Q: How can an antibody cover exposed hydrophobic side chains while accommodating the arginines and glutamates among them? That is the problem at this site on a bacterial arginase/agmatinase/formimionoglutamate hydrolase.

The target is: MDTVRLQGRLICRDSQEAAIVAAHLPQQIELTRAEPGCISFAVDATEDPLVWTVDEEFEDAASFRAHQERVRDSDWGRATERIERAYTIDGL

The starting antibody Fv is: VH: QVQLVQSGAEVKKPGASVKVSCKASGYTFTDYKMHWVRQAPGQGLEWMGYILPHIGYTNYHQNFKDRVTMTRDTSISTAYMELSRLRSDDTAVYYCARDLTPTSLDAGMGPWGQGTTVTVSS VL: DIVMSQSPSSLSASVGDRVTITCKSSQSLDLFLGRHIRLAWYQQKPGKSPKLLIYWVSNLASGVPDRFSGSGSGTDFTLTISSLQPEDFATYYCQQSVLGVTFGQGTKLEIK

A model of the two together, with the target as the first chain:
């Protein structure tokens, strides 16, 4: 089966970027979990206040691409675009 | 003027470790990612990973994650890459390279260090 | 890893020629946010460090002559040298930084 799984970290430069993540994350979680083909979506704080873990899983490549397109134009996408993403993706 | 100056050539035996330094000048060291890239003789460029100097966070390519350690000393604007359990196919020129911009938009790498030749011979 | 495949592996051309080098990624490079596709081109001469030519597909790096240009989207990207000069013989690499960093295998450009 061809599920798509993205794992990694969001890595903020400073507390201002971390505040942006915290402020926008609840809506990003809600919208993503409501998308067709989203199996799971988690963004969790770590012991480091500048670092979050990210774990996402989607049913197929089409649903993952649809998710990426929505995020690009979203408030989350615009607010966090400069934040470092250290990701791996399996199943594409 | 922005410069990255690397430590000198090294000759090692299999099983040893090597630590290459990269001294930065001409810019705020902690504002930019520092990458390490290697190039075996006659081969292409191979990304090893990066360090974010302000917090010391590292992201290693899977092929190196159990053998490489990237560190920095912000007081002397110097990044380090240590590769352990060396094999003959680790023979390469090792480069440090700074991100072009201080943002995480990844506009490419420049400037580059002059390279450090590491030779691993059995 | 996103695999970056360059073609051709090598080519020979004369001064004044238009040269095109292509780079194909194993997956679309517009996977993530922002207005920039994270694709760069480098020039490397024998015994020297790589030099950044182009970033974000089509932006010339500082000091790079405007005979160099880049284009592309999705999985297909192109570096063009509009009028080849003697100093342009080198190996050229494309590079993505969307998921980690990977380089193409290189294209060796020889001047006839």
């Amino acid at each position: 089966m061809d599920t798509v799984r993205l794992q990694g970290r969001l890595i903020c430069r400073d507390s201002q970027e971390a505040a942006i993540v915290a402020a926008h994350l609840p809506q990003q979680i809600e919208l993503t979990r409501a998308e067709p083909g989203c199996i799971s979506f988690a963004v969790d704080a770590t012991e480091d206040p500048l670092v979050w873990t990210v774990d996402e899983e989607f049913e197929d490549a089409a649903s993952f691409r649809a998710h990426q397109e929505r995020v690009r134009d979203s408030d989350w996408g615009r607010a966090t675009e400069r934040i470092e993403r250290a990701y791996t993706i399996d199943g594409l | 003027q922005v410069q990255l100056v690397q430590s000198g050539a090294e000759v090692k035996k299999p099983g040893a470790s090597v630590k290459v330094s990269c001294k930065a000048s001409g810019y705020t060291f902690t504002d930019y990612k520092m990458h390490w890239v290697r190039q075996a003789p006659g081969q292409g460029l191979e990304w090893m990973g990066y360090i974010l100097p302000h917090i010391g966070y590292t992201n290693y390519h899977q092929n190196f994650k159990d053998r490489v350690t990237m560190t920095r000393d912000t007081s002397i604007s110097t990044a380090y890459m240590e590769l352990s359990r060396l094999r003959s196919d680790d023979t390469a020129v090792y480069y440090c390279a700074r991100d072009l911009t201080p943002t995480s938009l990844d506009a490419g790498m420049g400037p580059w260090g002059q390279g450090t030749t590491v030779t691993v011979s059995s | 890893d996103i695999v970056m495949s360059q073609s051709p592996s090598s080519l020979s051309a004369s001064v004044g020629d238009r040269v095109t080098i292509t780079c194909k990624s194993s997956q679309s490079l517009d996977l993530f946010l922002g207005r920039h596709i994270r694709l760069a081109w480098y020039q490397q001469k024998p015994g020297k460090s790589p030099k950044l030519l182009i970033y974000w597909v089509s932006n010339l790096a500082s000091g790079v002559p405007d005979r160099f240009s880049g284009s592309g989207s999705g999985t297909d990207f192109t570096l063009t040298i509009s009028s080849l000069q003697p100093e342009d013989f080198a190996t050229y690499y494309c590079q993505q930084s969307v998921l980690g960093v990977t380089f193409g295998q290189g294209t060796k450009l020889e001047i006839k």

A: We can compare variants, each against the best so far, called the template. All structures and outcomes here are predicted, not measured. Binder residues carry HC or LC for heavy or light chain, and unprefixed residues are the target's. Numbering is sequential along each chain.

Q: The first trial is LC F32L+G34F, in CDR-L1. LC F32 rests on I89, while LC G34 has no steady contact. Is predicted binding enhanced?

A: Yes, enhanced, and this becomes the template. LC L32 lies against R65, Q68 and E69, its backbone hydrogen-bonding to Q68, while LC L31 takes over I89. LC F34 only grazes R85. The loop seems to settle better, though neither change can be credited alone.

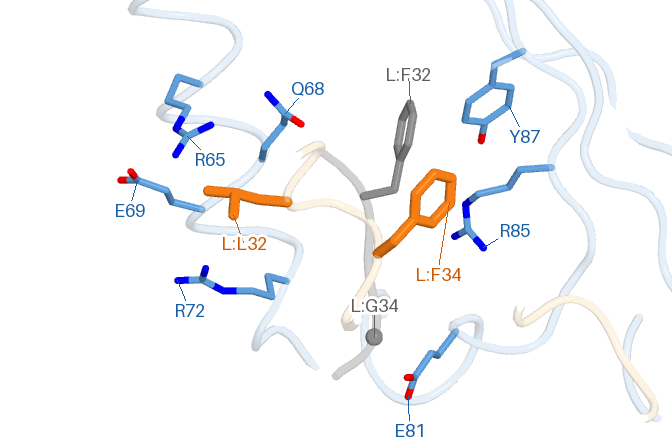
LC F32L+G34F near Q68, E69 and R85, with old side chains gray, new ones orange and target residues blue. Here and below, any dashes link polar atoms that lie close in one sampled model; the text follows the consensus of the predictions, so the two can differ.

Q: LC L33G removes a side chain touching Q68 and V71. Does predicted binding go down?

A: No, it goes up sharply, and the change is kept. The glycine backbone hydrogen-bonds to Q68 in place of LC L32, and LC L31 reaches L92. Leucine probably crowds this target helix.

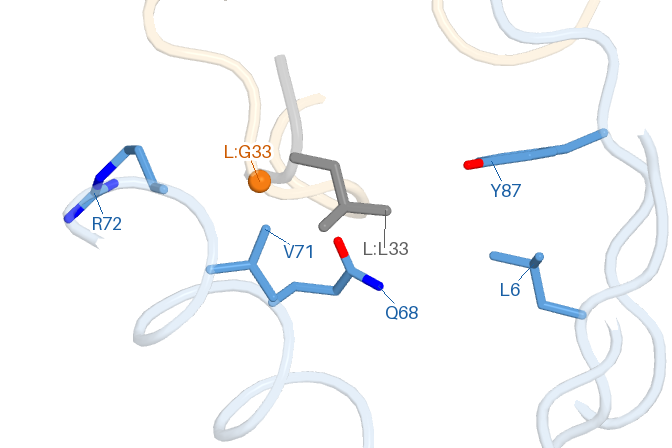
LC L33G beside Q68, V71 and R72.

Q: HC T101F changes a CDR-H3 residue with no steady target contact. Is modelled binding stronger or weaker?

A: Neither; about equal, so the template stays. The phenylalanine finds no partner either.

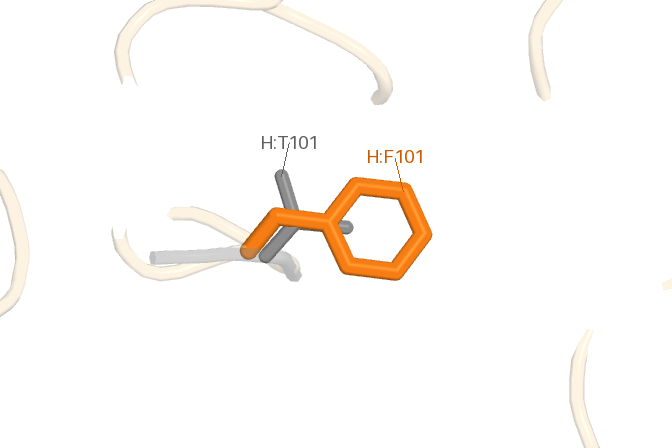
HC T101F, with no target residue close enough to draw.

Q: HC D31, in CDR-H1, only brushes R13. How does HC D31Q stack up against the template?

A: Roughly level in the prediction, and it is not kept. Glutamine is just as peripheral, and a new contact between HC I55 and I11 brings no evident benefit.

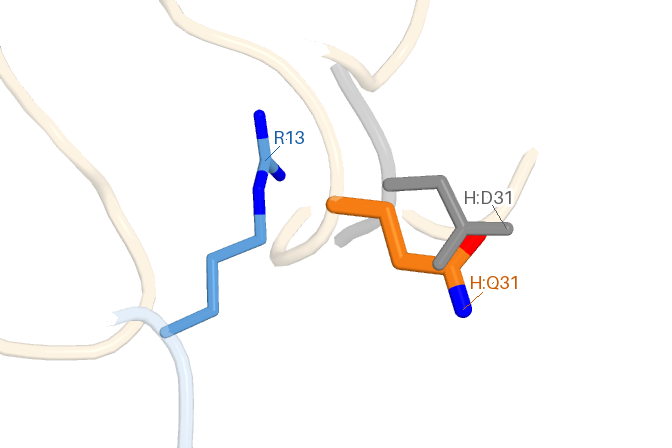
HC D31Q beside R13.

Q: LC G33A adds a methyl where the backbone bonds to Q68. Is it an upgrade?

A: No, more of a predicted sidegrade, so glycine stays. Alanine keeps the bond and touches Q68, V71 and R72, while some heavy-chain packing on E81 and E84 is lost. There appears to be room for a methyl.

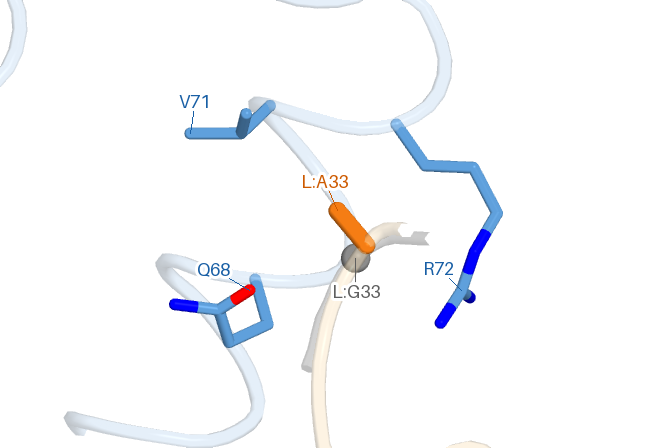
LC G33A beside Q68, V71 and R72.

Q: In HC Y57D + LC G33E, the old tyrosine lies on R9 and I11 from CDR-H2, and the glycine bonds to Q68. Is computed binding enhanced?

A: No, diminished, and the template stands. HC D57 forms a salt bridge with R9, and LC E33 another with R85, but the ring's packing goes and LC L31 leaves F64 and I89. Surface salt bridges may not repay lost hydrophobic contact, though either change could be responsible.

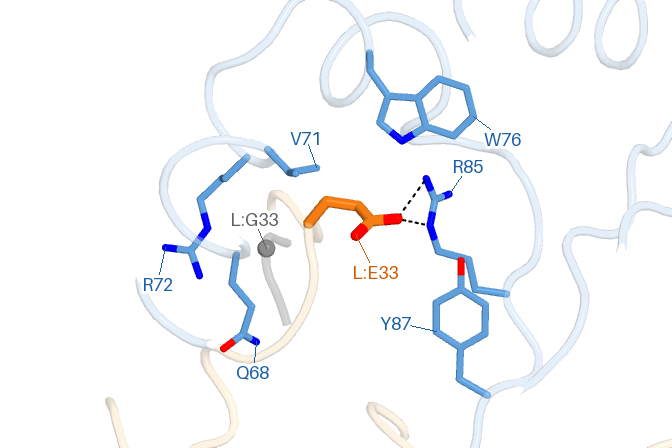
LC G33E near Q68, V71 and R85.

Q: HC Y57H + LC L31Y replaces that same tyrosine and the leucine touching F64, I89 and L92. Does expected binding go down?

A: Yes, it goes down, so both are dropped. HC H57 trades R9 and I11 for V51. LC Y31 meets R65 and L92 but loses F64 and I89. Either departure could explain the decline.

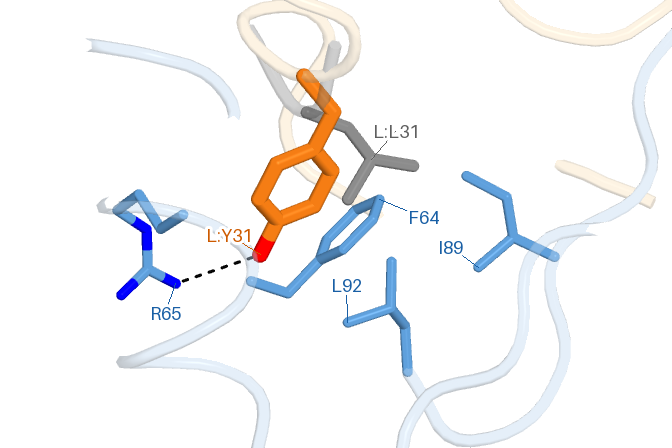
LC L31Y among F64, R65, I89 and L92.

Q: LC Q27 hydrogen-bonds to the backbone of L92. With LC Q27M, is predicted binding stronger or weaker?

A: Neither; about equal, and the template is unchanged. Methionine makes no lasting contact, which suggests that this bond is worth little.

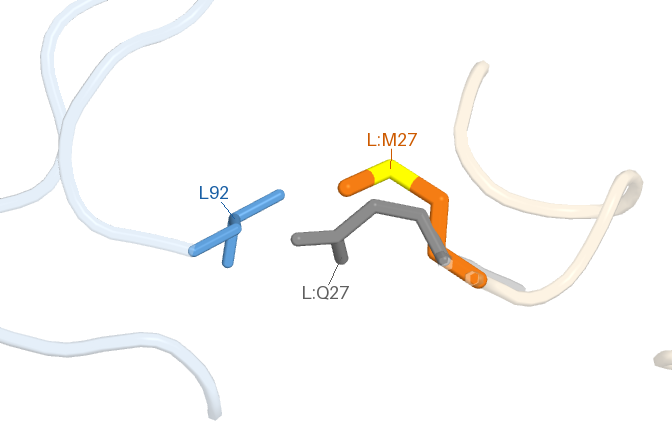
LC Q27M beside L92.

Q: In HC H54D+L105R + LC L99V, the old histidine grazes R13, HC L105 touches E81, and LC L99 in CDR-L3 covers Y87 and I89. How does this compare with the template?

A: Roughly level in the model, and none is kept. HC D54 still grazes R13, HC R105 sits near the like-charged R82, and LC V99 retains only I89. New packing on R13 by HC L52 and HC I55 may compensate.

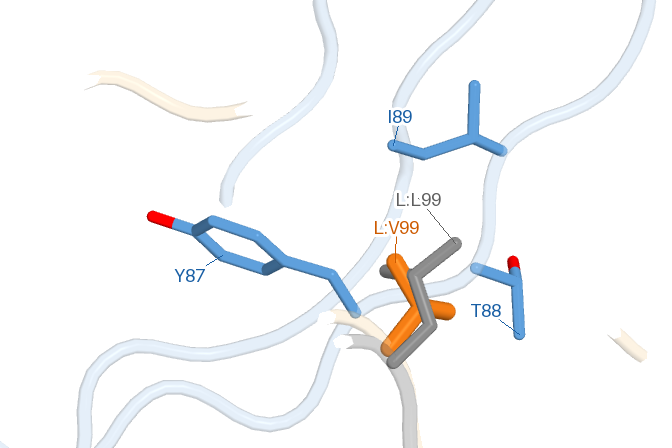
LC L99V near Y87, T88 and I89.

Q: LC L31F alone puts a ring where leucine meets F64, I89 and L92. Is that an upgrade?

A: No, a predicted downgrade, so leucine stays. Phenylalanine touches the same residues, so the contacts don't explain it. A flat ring may simply fit less well.

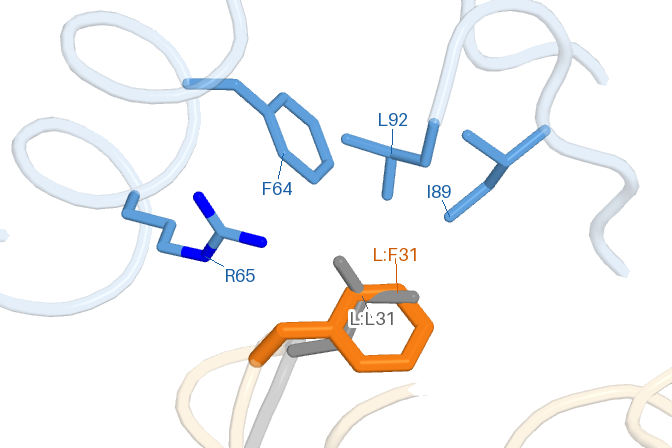
LC L31F among F64, I89 and L92.

Q: HC Y57F removes the hydroxyl from the ring lying on R9 and I11. Is modelled binding enhanced?

A: Yes, enhanced, giving a new template. The ring keeps both partners and adds A86, while HC H54 gains a hydrogen bond to the backbone of C12. A fully nonpolar ring probably sits more comfortably on these strands.

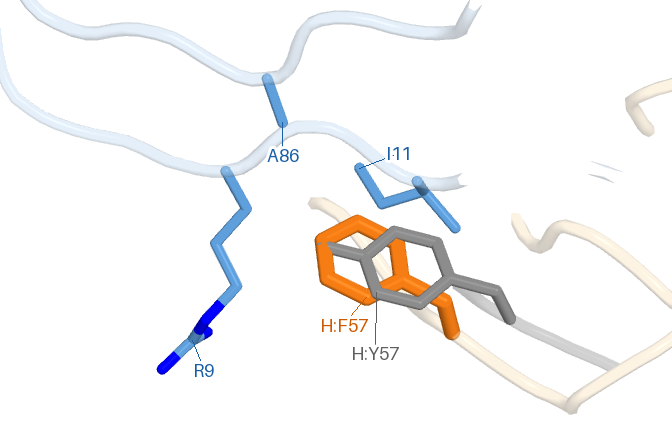
HC Y57F beside R9, I11 and A86.

Q: HC K33H+Y50I+S104R changes residues that converge on E84, the lysine through a salt bridge, the tyrosine and serine through hydrogen bonds and packing. Does predicted binding fall?

A: Yes, it falls steeply, and the template stands. HC R104 supplies its own salt bridge to E84, but HC H33 merely leans on that glutamate and HC I50 hardly reaches it. HC H54 also loses C12 and R13. Arginine apparently cannot replace the polar network, though no single change is isolated.

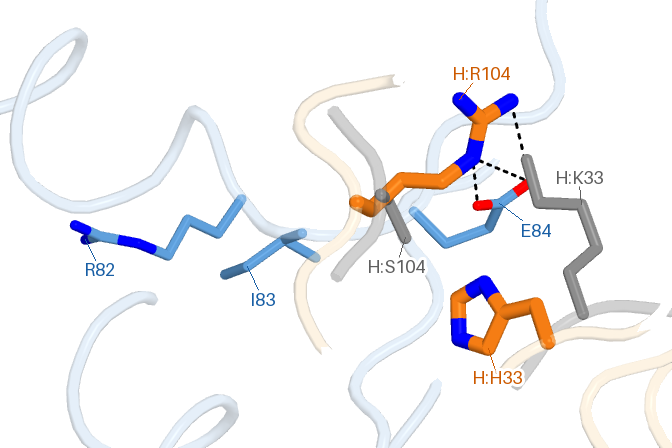
HC K33H+S104R near R82, I83 and E84.

Q: In HC H54W+S104G + LC D30Q, the old histidine contacts R13 and the backbone of C12, the serine bonds to E84, and the aspartate skims R72. Stronger or weaker?

A: Stronger by prediction, and all three enter the template. HC W54 keeps the histidine's contacts, HC G104 makes a backbone-to-backbone hydrogen bond with R82, and LC Q30 still skims R72. HC I55 also gains L50. A broader ring or a more flexible CDR-H3 might help, but their effects cannot be separated.

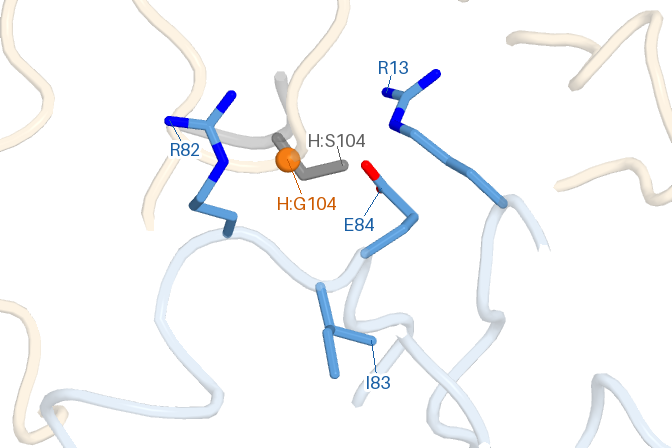
HC S104G near R13, R82 and E84.

Q: HC Y50 hydrogen-bonds to E84, and HC L52 lies against I11 and E84. How does HC Y50E+L52M stack up?

A: Roughly level in computed binding, so it is not adopted. Methionine keeps leucine's partners, glutamate has no steady contact, and HC F57 loses A86. The tyrosine's bond looks dispensable, at least in this pairing.

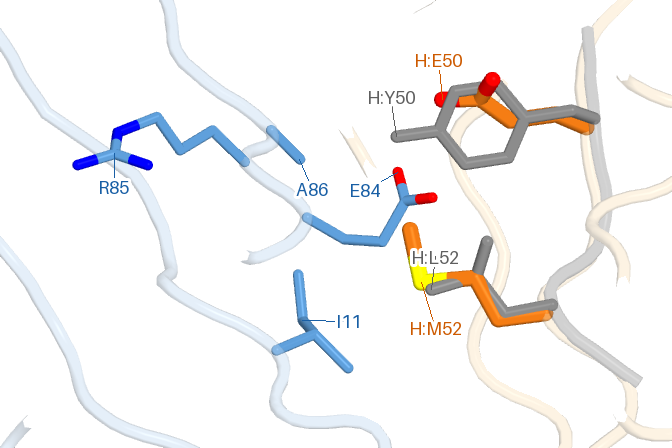
HC Y50E+L52M near I11, E84 and A86.

Q: LC L31W+R38K replaces the leucine on I89 and L92 and an arginine that scarcely reaches E81. Is it an upgrade?

A: No, a modelled downgrade, and it is dropped. LC W31 keeps L92 but exchanges I89 for A61, and LC K38 has no steady partner. Tryptophan is the likelier cause, since phenylalanine alone also hurts there.

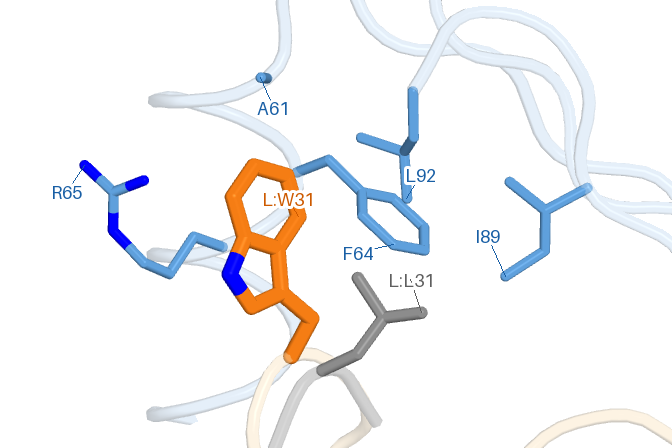
LC L31W near A61, I89 and L92.

Q: Which design ranks best overall?

A: The one carrying HC H54W+Y57F+S104G and LC D30Q+F32L+L33G+G34F. It is predicted to bind far better than the start, with a confidently modelled interface.

Its sequence is: VH: QVQLVQSGAEVKKPGASVKVSCKASGYTFTDYKMHWVRQAPGQGLEWMGYILPWIGFTNYHQNFKDRVTMTRDTSISTAYMELSRLRSDDTAVYYCARDLTPTGLDAGMGPWGQGTTVTVSS VL: DIVMSQSPSSLSASVGDRVTITCKSSQSLQLLGFRHIRLAWYQQKPGKSPKLLIYWVSNLASGVPDRFSGSGSGTDFTLTISSLQPEDFATYYCQQSVLGVTFGQGTKLEIK

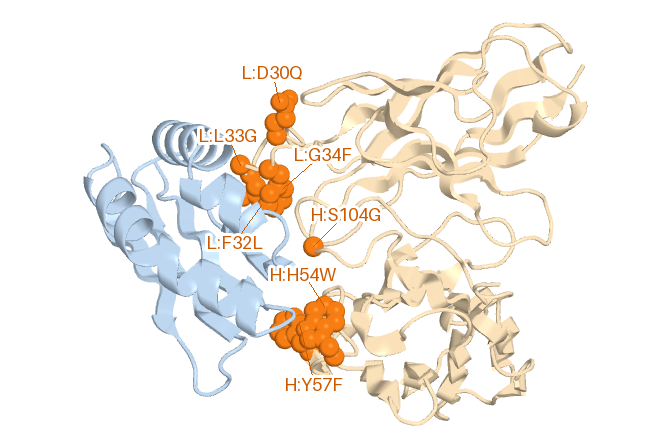
The final complex, with the target pale blue, the binder pale orange and side chains that differ from the start as orange spheres.

Q: What does this target want from a binder?

A: In the light chain, the predictions favor glycine or alanine at LC 33, letting the backbone reach Q68, and leucine at LC 31 against I89 and L92. LC L32 on F64 and Q68 and LC F34 on R85 are favored as a pair.

In the heavy chain, they favor phenylalanine at HC 57 over R9, I11 and A86, and retaining the salt bridge from HC K33 to E84, although that lysine is never changed alone. HC W54 on R13 and HC G104 beside R82 have support only in combination with LC Q30.

They disfavor bulk at LC 33, aromatic rings at LC 31, and replacing the polar partners of E84 all at once. None of the variants that gain a salt bridge through a new charged side chain comes out ahead, so well-fitted packing looks like the better priority.